# Substitutions in a nanobody against a clostridial helix-turn-helix regulator

The target is a helix-turn-helix transcriptional regulator from Clostridia.

Target sequence: MNLTNLKIYRNVYGYTQEDLAKVLGVTKTSYANKETGRRKITLTEAKTMADLFDISIEELFFSHEVHIKDTQARKVCSNL

Starting nanobody, numbered sequentially along its chain: EVQLAESGGGLVEPGGSLRLSCAASGRDISDYNFGWGRQAPGKQRELVATINRRGKIVYVDSVKGRFTISRDNAKNTVYLQMNSLKPEDTAVYYCNAPRFREGRITRTSWGQGTQVTVSS

Predicted starting complex, target first:
């Protein structure tokens, strides 16, 4: 299970770890540990996050790292 | 680039209802995921609800069963139906339309928002 894409998708969607915690019904600390691999992600949680990001579980957790710098839109960041 | 305009906010009594609109311009919304967020005074912006291109919906626990997100592609608009409103729902509500496909990201900044006030 590769957790690099989870962090990338969360950041590009502009969601905080607290947002994801509230979506999954867990504490912020529990979510942070899931994102680093210190705590397991259940299949139900993985499906919820895949639906949130409009991507398959395979693409989110079992694919190579997504590269953002090749395709970033001009309205992406606050220091724009 | 997609531009978003939030509307439909107002003052309502506890237990009341409001329907927020997020009108998109510049692009057909069928290619976009949508989200509603909110920011109360002195707090960070938080996620409320999302609807993806395939119609899959996610809510945060605090609004589940009370709020309904929907989309109308013909009107190029996303809605948030808010029922059973509580004072804790008082915030500025924002919509966002992130799109991430084939290693590319397109998203809008959170807009100016629409104020919702629930007061006794």
């Amino acid at each position: 299970m590769n957790l690099t894409n989870l962090k990338i998708y969360r950041n590009v969607y502009g969601y905080t770890q607290e947002d994801l915690a509230k979506v999954l019904g867990v504490t912020k600390t529990s979510y942070a540990n899931k994102e680093t691999g210190r705590r397991k992600i259940t299949l139900t949680e993985a499906k919820t996050m895949a639906d949130l990001f409009d991507i398959s579980i395979e693409e989110l957790f079992f694919s190579h790292e997504v590269h953002i710098k090749d395709t970033q839109a001009r309205k992406v960041c606050s220091n724009l | 680039e997609v531009q978003l305009a939030e509307s439909g906010g107002g003052l309502v009594e506890p237990g009341g209802s409001l329907r927020l609109s997020c009108a998109a311009s510049g692009r057909d919304i069928s290619d976009y995921n949508f989200g509603w967020g909110r920011q109360a005074p002195g707090k960070q912006r938080e996620l409320v609800a999302t609807i993806n291109r395939r119609g899959k919906i996610v809510y945060v626990d605090s609004v589940k069963g009370r709020f309904t997100i929907s989309r109308d592609n013909a009107k190029n608009t996303v809605y948030l139906q808010m029922n059973s409103l509580k004072p804790e729902d008082t915030a500025v509500y924002y919509c966002n339309a992130p799109r991430f496909r084939e290693g590319r990201i397109t998203r809008t900044s959170w807009g100016q928002g629409t104020q919702v006030t629930v007061s006794s």

Every structure and binding outcome here comes from computation, with no experimental measurement.

## Candidate 1

The substitutions are valine 58 to isoleucine in CDR2 and serine 109 to alanine in CDR3. Val58 rests against the target's Val23 and Leu52, while Ser109 has no stable partner.

The candidate is inferior by the score, so the starting design remains the template. Ile58 keeps both neighbors and Ala109 finds none, but the binder changes position. The extra methyl group may fit poorly, though the two effects cannot be separated.

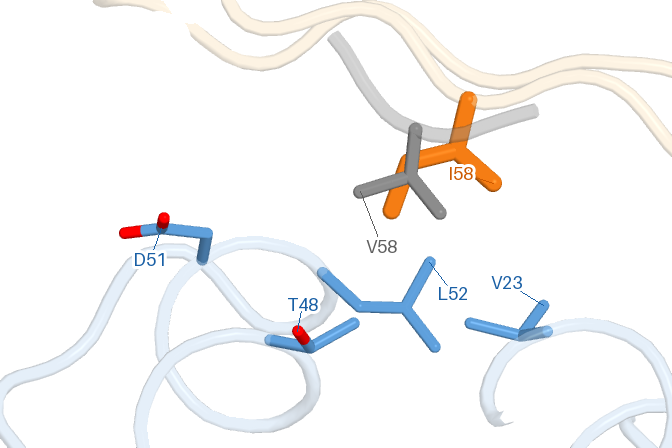
Valine 58 to isoleucine beside the target's Val23 and Leu52, with the old side chain gray, the new one orange and target residues blue. The close-ups each come from a single predicted structure, whose polar contacts are dashed; the discussion ignores those that don't recur across predictions.

## Candidate 2

Two CDR3 residues change: phenylalanine 100 to serine and threonine 108 to serine. Phe100 lies against the target's Tyr9 and Val66; Thr108 makes no lasting contact.

By the model, this candidate is more likely to bind, and it becomes the template. Ser100 hydrogen-bonds to the target's Tyr13 and the backbone of Phe53. The binder shifts, and its Gly103 pairs with the target's backbone at His67. Removing the ring may let the loop settle better, although Ser108 could also contribute.

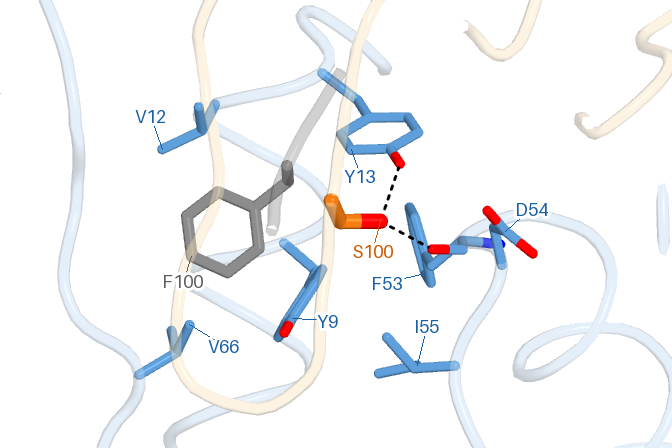
Phenylalanine 100 to serine near the target's Tyr9, Tyr13, Phe53 and Val66.

## Candidate 3

This candidate changes threonine 106 to valine in CDR3, where the threonine only grazes the target's Val12 and Lys69.

It is inferior by the score and is set aside. Val106 brushes the target's Lys69 and Thr71, and the binder's Arg45 gains a hydrogen bond to the backbone of target Gly14. These contacts do not explain the decline.

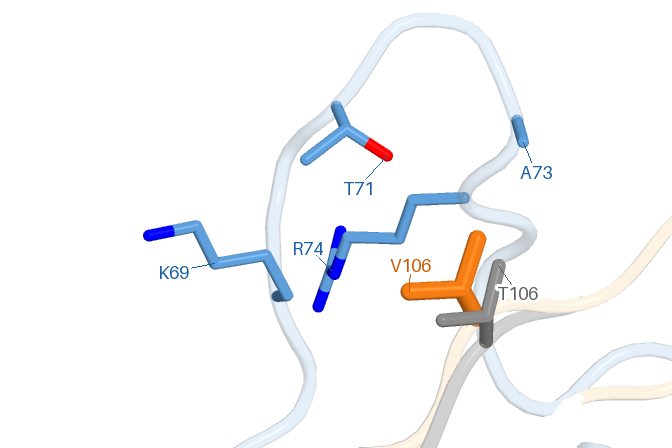
Threonine 106 to valine near the target's Lys69 and Thr71.

## Candidate 4

Here asparagine 33 to tyrosine in CDR1 accompanies isoleucine 105 to glycine in CDR3. Asn33 hydrogen-bonds to the target's Tyr13 and touches Asp54. Ile105 nestles among the target's Tyr9, Val12, Tyr13, Val66 and Ile68, and pairs with its backbone at His67 and Lys69.

The model finds this candidate far less likely to bind, and the template stands. No reliable arrangement of the complex emerges. Glycine removes a hydrophobic anchor and tyrosine may crowd a small polar site; either could be responsible.

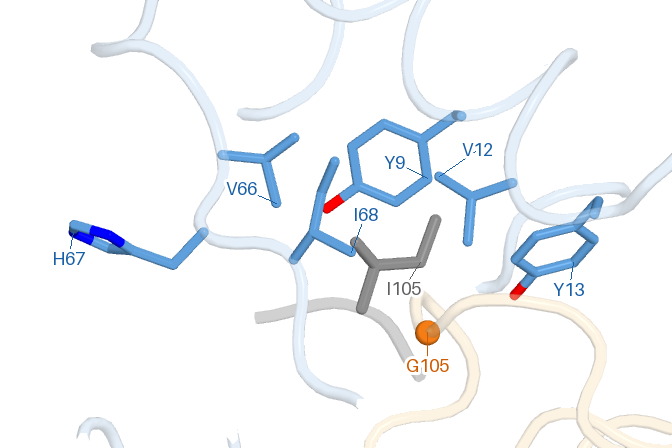
Isoleucine 105 to glycine, overlaid on the template's pose, near the target's Tyr9, Val12, Tyr13 and Ile68.

## Candidate 5

CDR2 receives asparagine 52 to tyrosine and arginine 54 to tyrosine. Asn52 hydrogen-bonds to the target's backbone at Asp51 and touches Asp54, with which the binder's Arg54 forms a salt bridge.

The result is far inferior by the score, and neither substitution is kept. The model cannot place the binder with confidence. Two bulky, neutral rings probably suit this acidic patch less well than a compact amide and a positive charge.

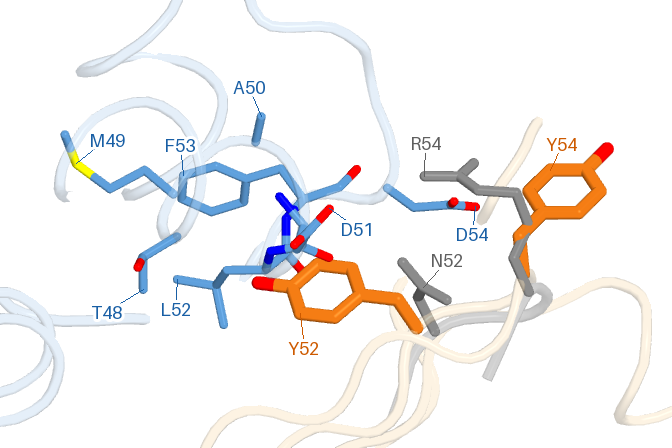
Asparagine 52 to tyrosine and arginine 54 to tyrosine, overlaid on the template's pose, beside the target's Asp51 and Asp54.

## Candidate 6

The substitutions are arginine 27 to glutamine in CDR1 and arginine 104 to tyrosine in CDR3. Arg27 has no regular contact, and Arg104 sits near the target's Lys69, another positive charge.

By the model, binding is about as likely as before, so the template stays. Gln27 remains unengaged, while Tyr104 leans on the target's His67 and Lys69. Removing the like-charge pairing brings no net benefit, perhaps because long, flexible side chains can already avoid each other.

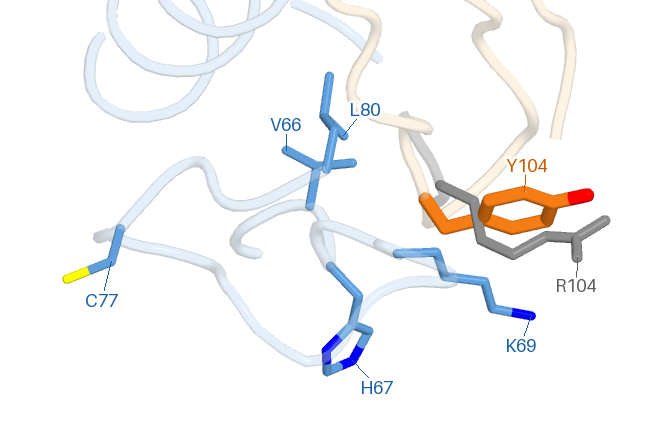
Arginine 104 to tyrosine beside the target's His67 and Lys69.

## Candidate 7

The single substitution is serine 108 to isoleucine, at a CDR3 position with no consistent target contact.

This candidate is less likely to bind, by the model, and is dropped. Ile108 reaches the target's Tyr13, while the binder's Arg53 stops packing against target Asp54. The new contact may come at a cost elsewhere in this pose, but the cause is unclear.

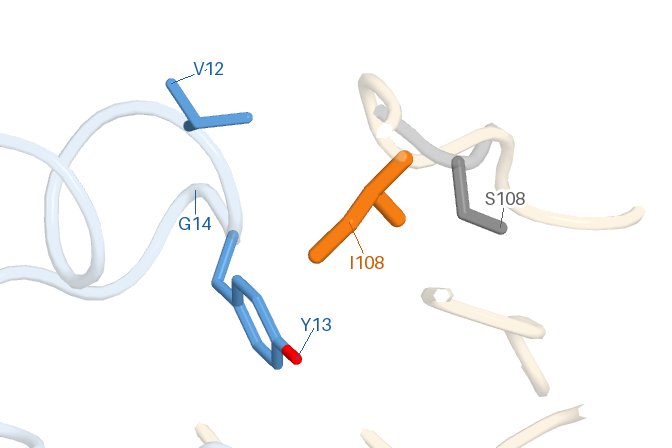
Serine 108 to isoleucine near the target's Val12, Tyr13 and Gly14.

## Candidate 8

Next comes serine 100 to leucine in CDR3. The serine hydrogen-bonds to the target's Tyr13 and the backbone of Phe53.

The candidate is superior by the score and takes over as the template. Leu100 packs against the target's Tyr9, Tyr13 and Ile68. As the binder repositions, its Gly103 switches backbone partner from His67 to Lys69, and its Val58 and Asp61 reach the target's Asp51 and Gly25, respectively. Leucine plausibly fills this hydrophobic site better than serine, without the rigid bulk of the original phenylalanine.

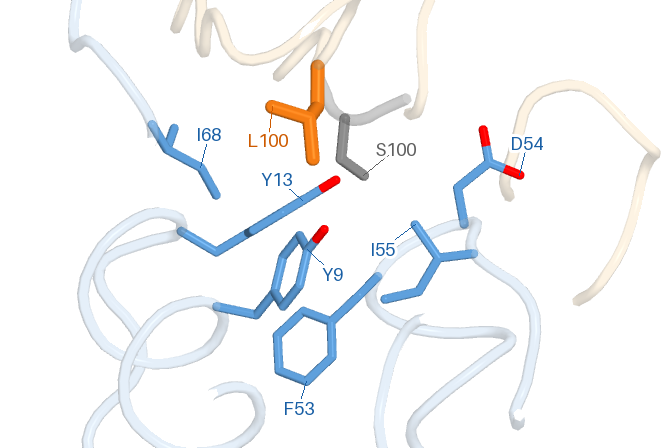
Serine 100 to leucine among the target's Tyr9, Tyr13, Phe53 and Ile68.

## Candidate 9

This candidate combines serine 108 to isoleucine with serine 109 to tryptophan in CDR3. Ser108 has no steady partner, and Ser109 only skims the target's Lys75.

The model rates it more likely to bind, and both substitutions enter the template. Trp109 lies against the target's Val76, while Ile108 makes no lasting contact. The large ring may help by covering hydrophobic surface that serine cannot reach. It is not tested alone, however, and Ile108 may behave differently now that Leu100 is present.

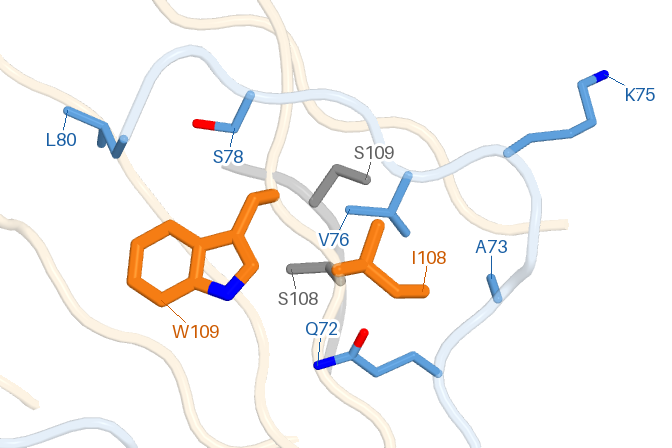
Serine 109 to tryptophan and serine 108 to isoleucine, with the target's Gln72, Lys75 and Val76.

## Candidate 10

The CDR3 substitutions are isoleucine 105 to proline and isoleucine 108 to serine. Ile105 now contacts the target's Val12, Tyr13, Ile68 and Asp70, and pairs with its backbone at Lys69 and Thr71. Ile108 has no regular partner.

By the score, this pair is far inferior, and the template holds. Pro105 touches the target's Tyr9, Val12 and Val66 and keeps the bond to Lys69, but loses that to Thr71. Ser108 gains a backbone bond to target Val12. Proline has no backbone NH and may disrupt the strand-like pairing, though its effect is not isolated.

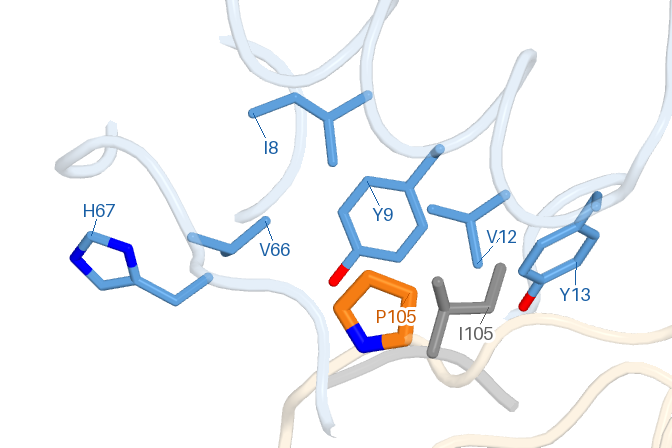
Isoleucine 105 to proline, with the old binder overlaid on the new pose, near the target's Tyr9, Val12 and Val66.

## Candidate 11

The change is proline 98 to aspartate in CDR3, where the proline rests on the target's Tyr13.

The candidate is far less likely to bind, by the model, and is not retained. Asp98 still touches Tyr13 and adds a hydrogen bond to it. However, the binder's Arg54, Leu100 and Gly103 lose their respective contacts with the target's Asp54, Ile68 and Lys69. Proline probably holds the loop in shape, which a new hydrogen bond cannot replace.

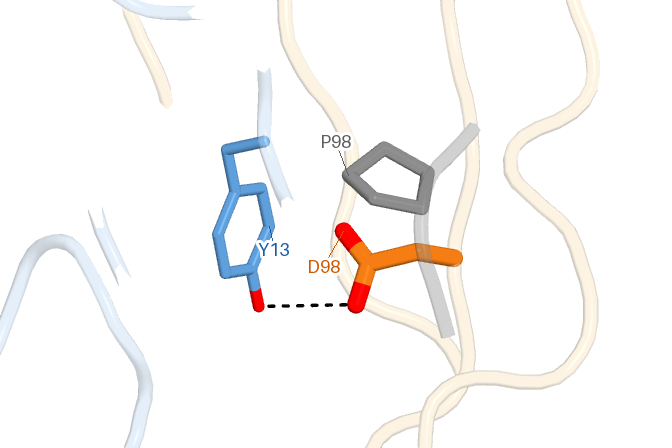
Proline 98 to aspartate beside the target's Tyr13.

## Candidate 12

Valine 58 to isoleucine in CDR2 is paired with tryptophan 109 to isoleucine in CDR3. Val58 sits among the target's Val23, Thr48, Asp51 and Leu52, and Trp109 covers its Val76.

This combination proves far inferior by the score, leaving the template unchanged. Ile58 keeps the same neighbors, but Ile109 has no stable contact, and the binder's Leu100 and Gly103 lose target Ile68 and Lys69. Losing the ring is a plausible cause, though Ile58, also present in candidate 1, may share responsibility.

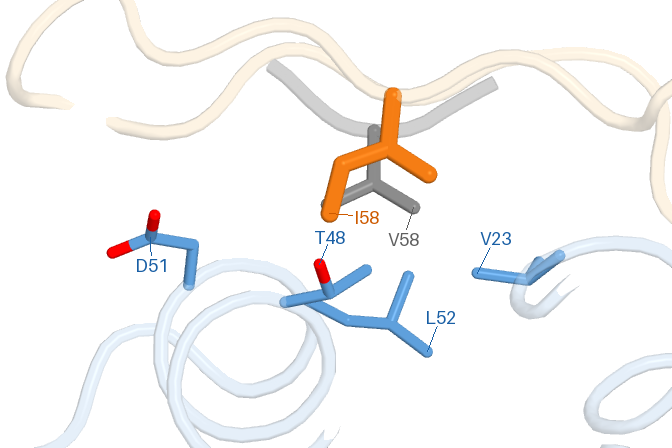
Valine 58 to isoleucine among the target's Val23, Thr48, Asp51 and Leu52.

## Candidate 13

The substitutions are asparagine 52 to aspartate in CDR2 and isoleucine 105 to tyrosine in CDR3. Asn52 hydrogen-bonds to the target's Asp54 and the backbone of Asp51. Ile105 packs by the target's Val12, Tyr13, Ile68 and Asp70.

By the model, binding is far less likely, and the template is retained. No dependable pose is found. Asp52 would bring a negative charge beside two target aspartates, and Tyr105 may be too large for its site.

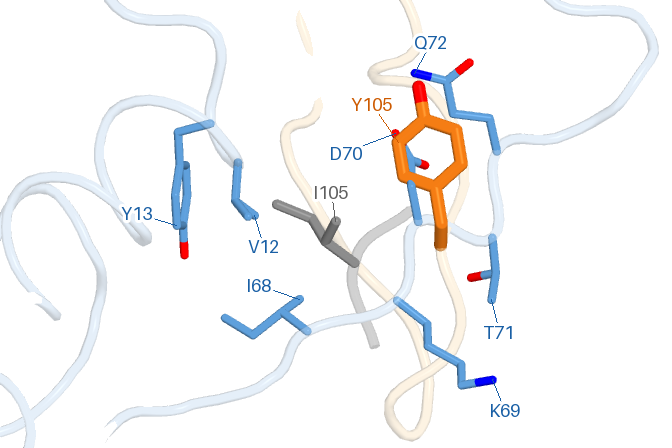
Isoleucine 105 to tyrosine, overlaid on the template's pose, near the target's Val12, Tyr13 and Ile68.

## Candidate 14

This candidate carries isoleucine 105 to tyrosine alone. Besides its side-chain packing, Ile105 pairs with the target's backbone at Lys69 and Thr71.

It is inferior by the score and is not adopted. Tyr105 preserves the pairing but no longer touches the target's Ile68, and the binder's Arg107 loses its salt bridge to target Asp70. The ring seems to fit less well than isoleucine. Since the decline is smaller than in candidate 13, Asp52 probably adds its own penalty there.

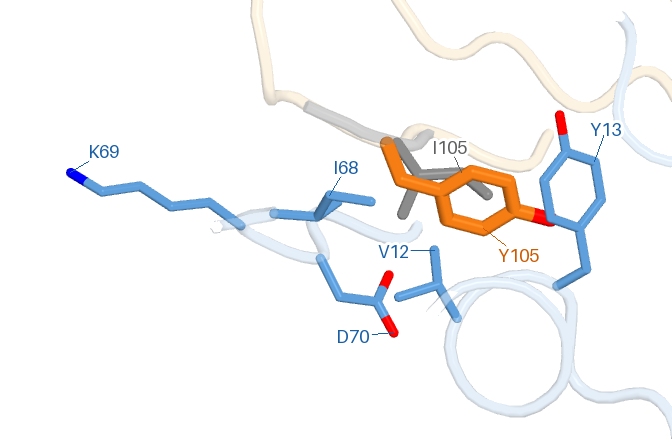
Isoleucine 105 to tyrosine beside the target's Val12, Tyr13, Ile68 and Asp70.

## Candidate 15

CDR3 takes isoleucine 105 to threonine and arginine 107 to lysine. Ile105 lies against the target's Val12, Tyr13, Ile68 and Asp70. Arg107 forms a salt bridge with that aspartate and hydrogen-bonds to the backbone of Val12.

The model makes this candidate far less likely to bind, so the template carries on. Thr105 merely grazes the target's Asp70 and Gln72, with no backbone pairing, and Lys107 touches only Gln72. Threonine offers less hydrophobic surface and lysine fewer hydrogen-bonding options, so both may contribute.

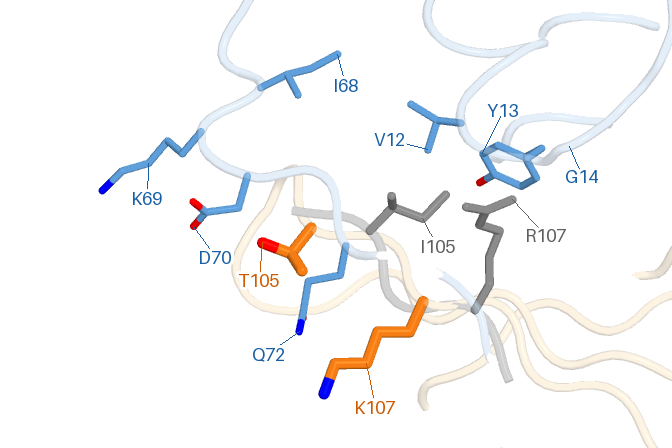
Isoleucine 105 to threonine and arginine 107 to lysine near the target's Val12, Ile68, Asp70 and Gln72.

## Candidate 16

The substitution is isoleucine 105 to leucine, at the CDR3 position that packs by the target's Val12, Tyr13, Ile68 and Asp70 and pairs with its backbone.

The candidate is far inferior by the score, and the template remains. Leu105 retains only target Val12 and loses the backbone pairing, while the binder's Gly103 and Arg107 also lose hydrogen bonds. Because the two side chains are isomers, shape probably matters here as well as hydrophobicity. Isoleucine branches nearer the backbone, which favors an extended strand.

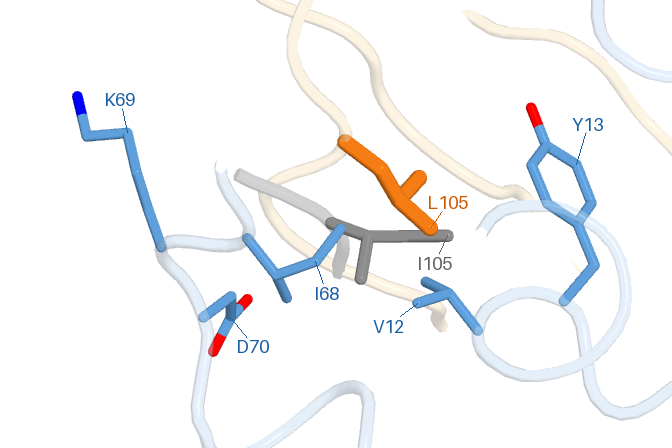
Isoleucine 105 to leucine among the target's Val12, Tyr13, Ile68 and Asp70.

## The final design and the target's preferences

Candidate 9 is the best overall. It is far superior to the start by the score, and its predicted interface is confident. Its net changes are phenylalanine 100 to leucine, threonine 108 to isoleucine and serine 109 to tryptophan.

Final sequence: EVQLAESGGGLVEPGGSLRLSCAASGRDISDYNFGWGRQAPGKQRELVATINRRGKIVYVDSVKGRFTISRDNAKNTVYLQMNSLKPEDTAVYYCNAPRLREGRITRIWWGQGTQVTVSS

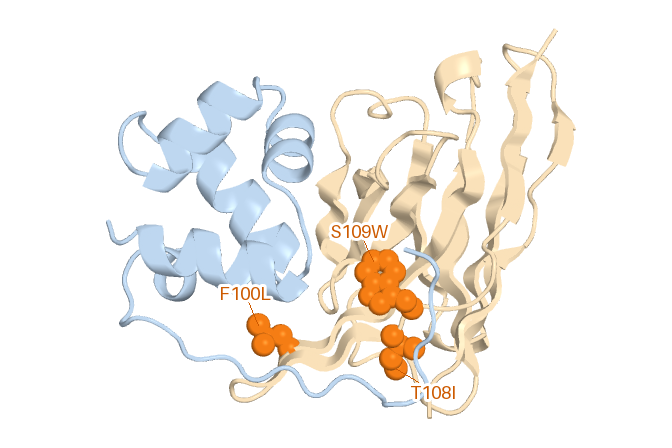
The final complex, with the target pale blue, the binder pale orange and side chains that differ from the start as orange spheres.

The predictions favor a CDR3 that places aliphatic side chains by the target's Tyr9, Val12, Tyr13 and Ile68 while pairing with its backbone at Lys69 and Thr71. On the binder, that means leucine at 100 and isoleucine at 105, supported by Pro98 and by Arg107, which reaches target Asp70. Trp109 over target Val76 is favored in combination with Ile108.

At the target's acidic Asp51 and Asp54, the predictions favor compact amides and positive charges, supplied by the binder's Asn33, Asn52, Arg53 and Arg54. The binder's Val58 provides a small hydrophobic contact with target Val23 and Leu52. Framework residues Glu46 and Leu47 contact the target's Lys22 and Tyr15, respectively, but remain untested.

The predictions argue against aspartate at binder position 98 and against every replacement tried at 105, even leucine. Less certainly, since these come in pairs, they disfavor rings or a negative charge facing the acidic patch, and isoleucine at 58. A new contact appears to be of little use when it disturbs the existing packing and backbone pairing.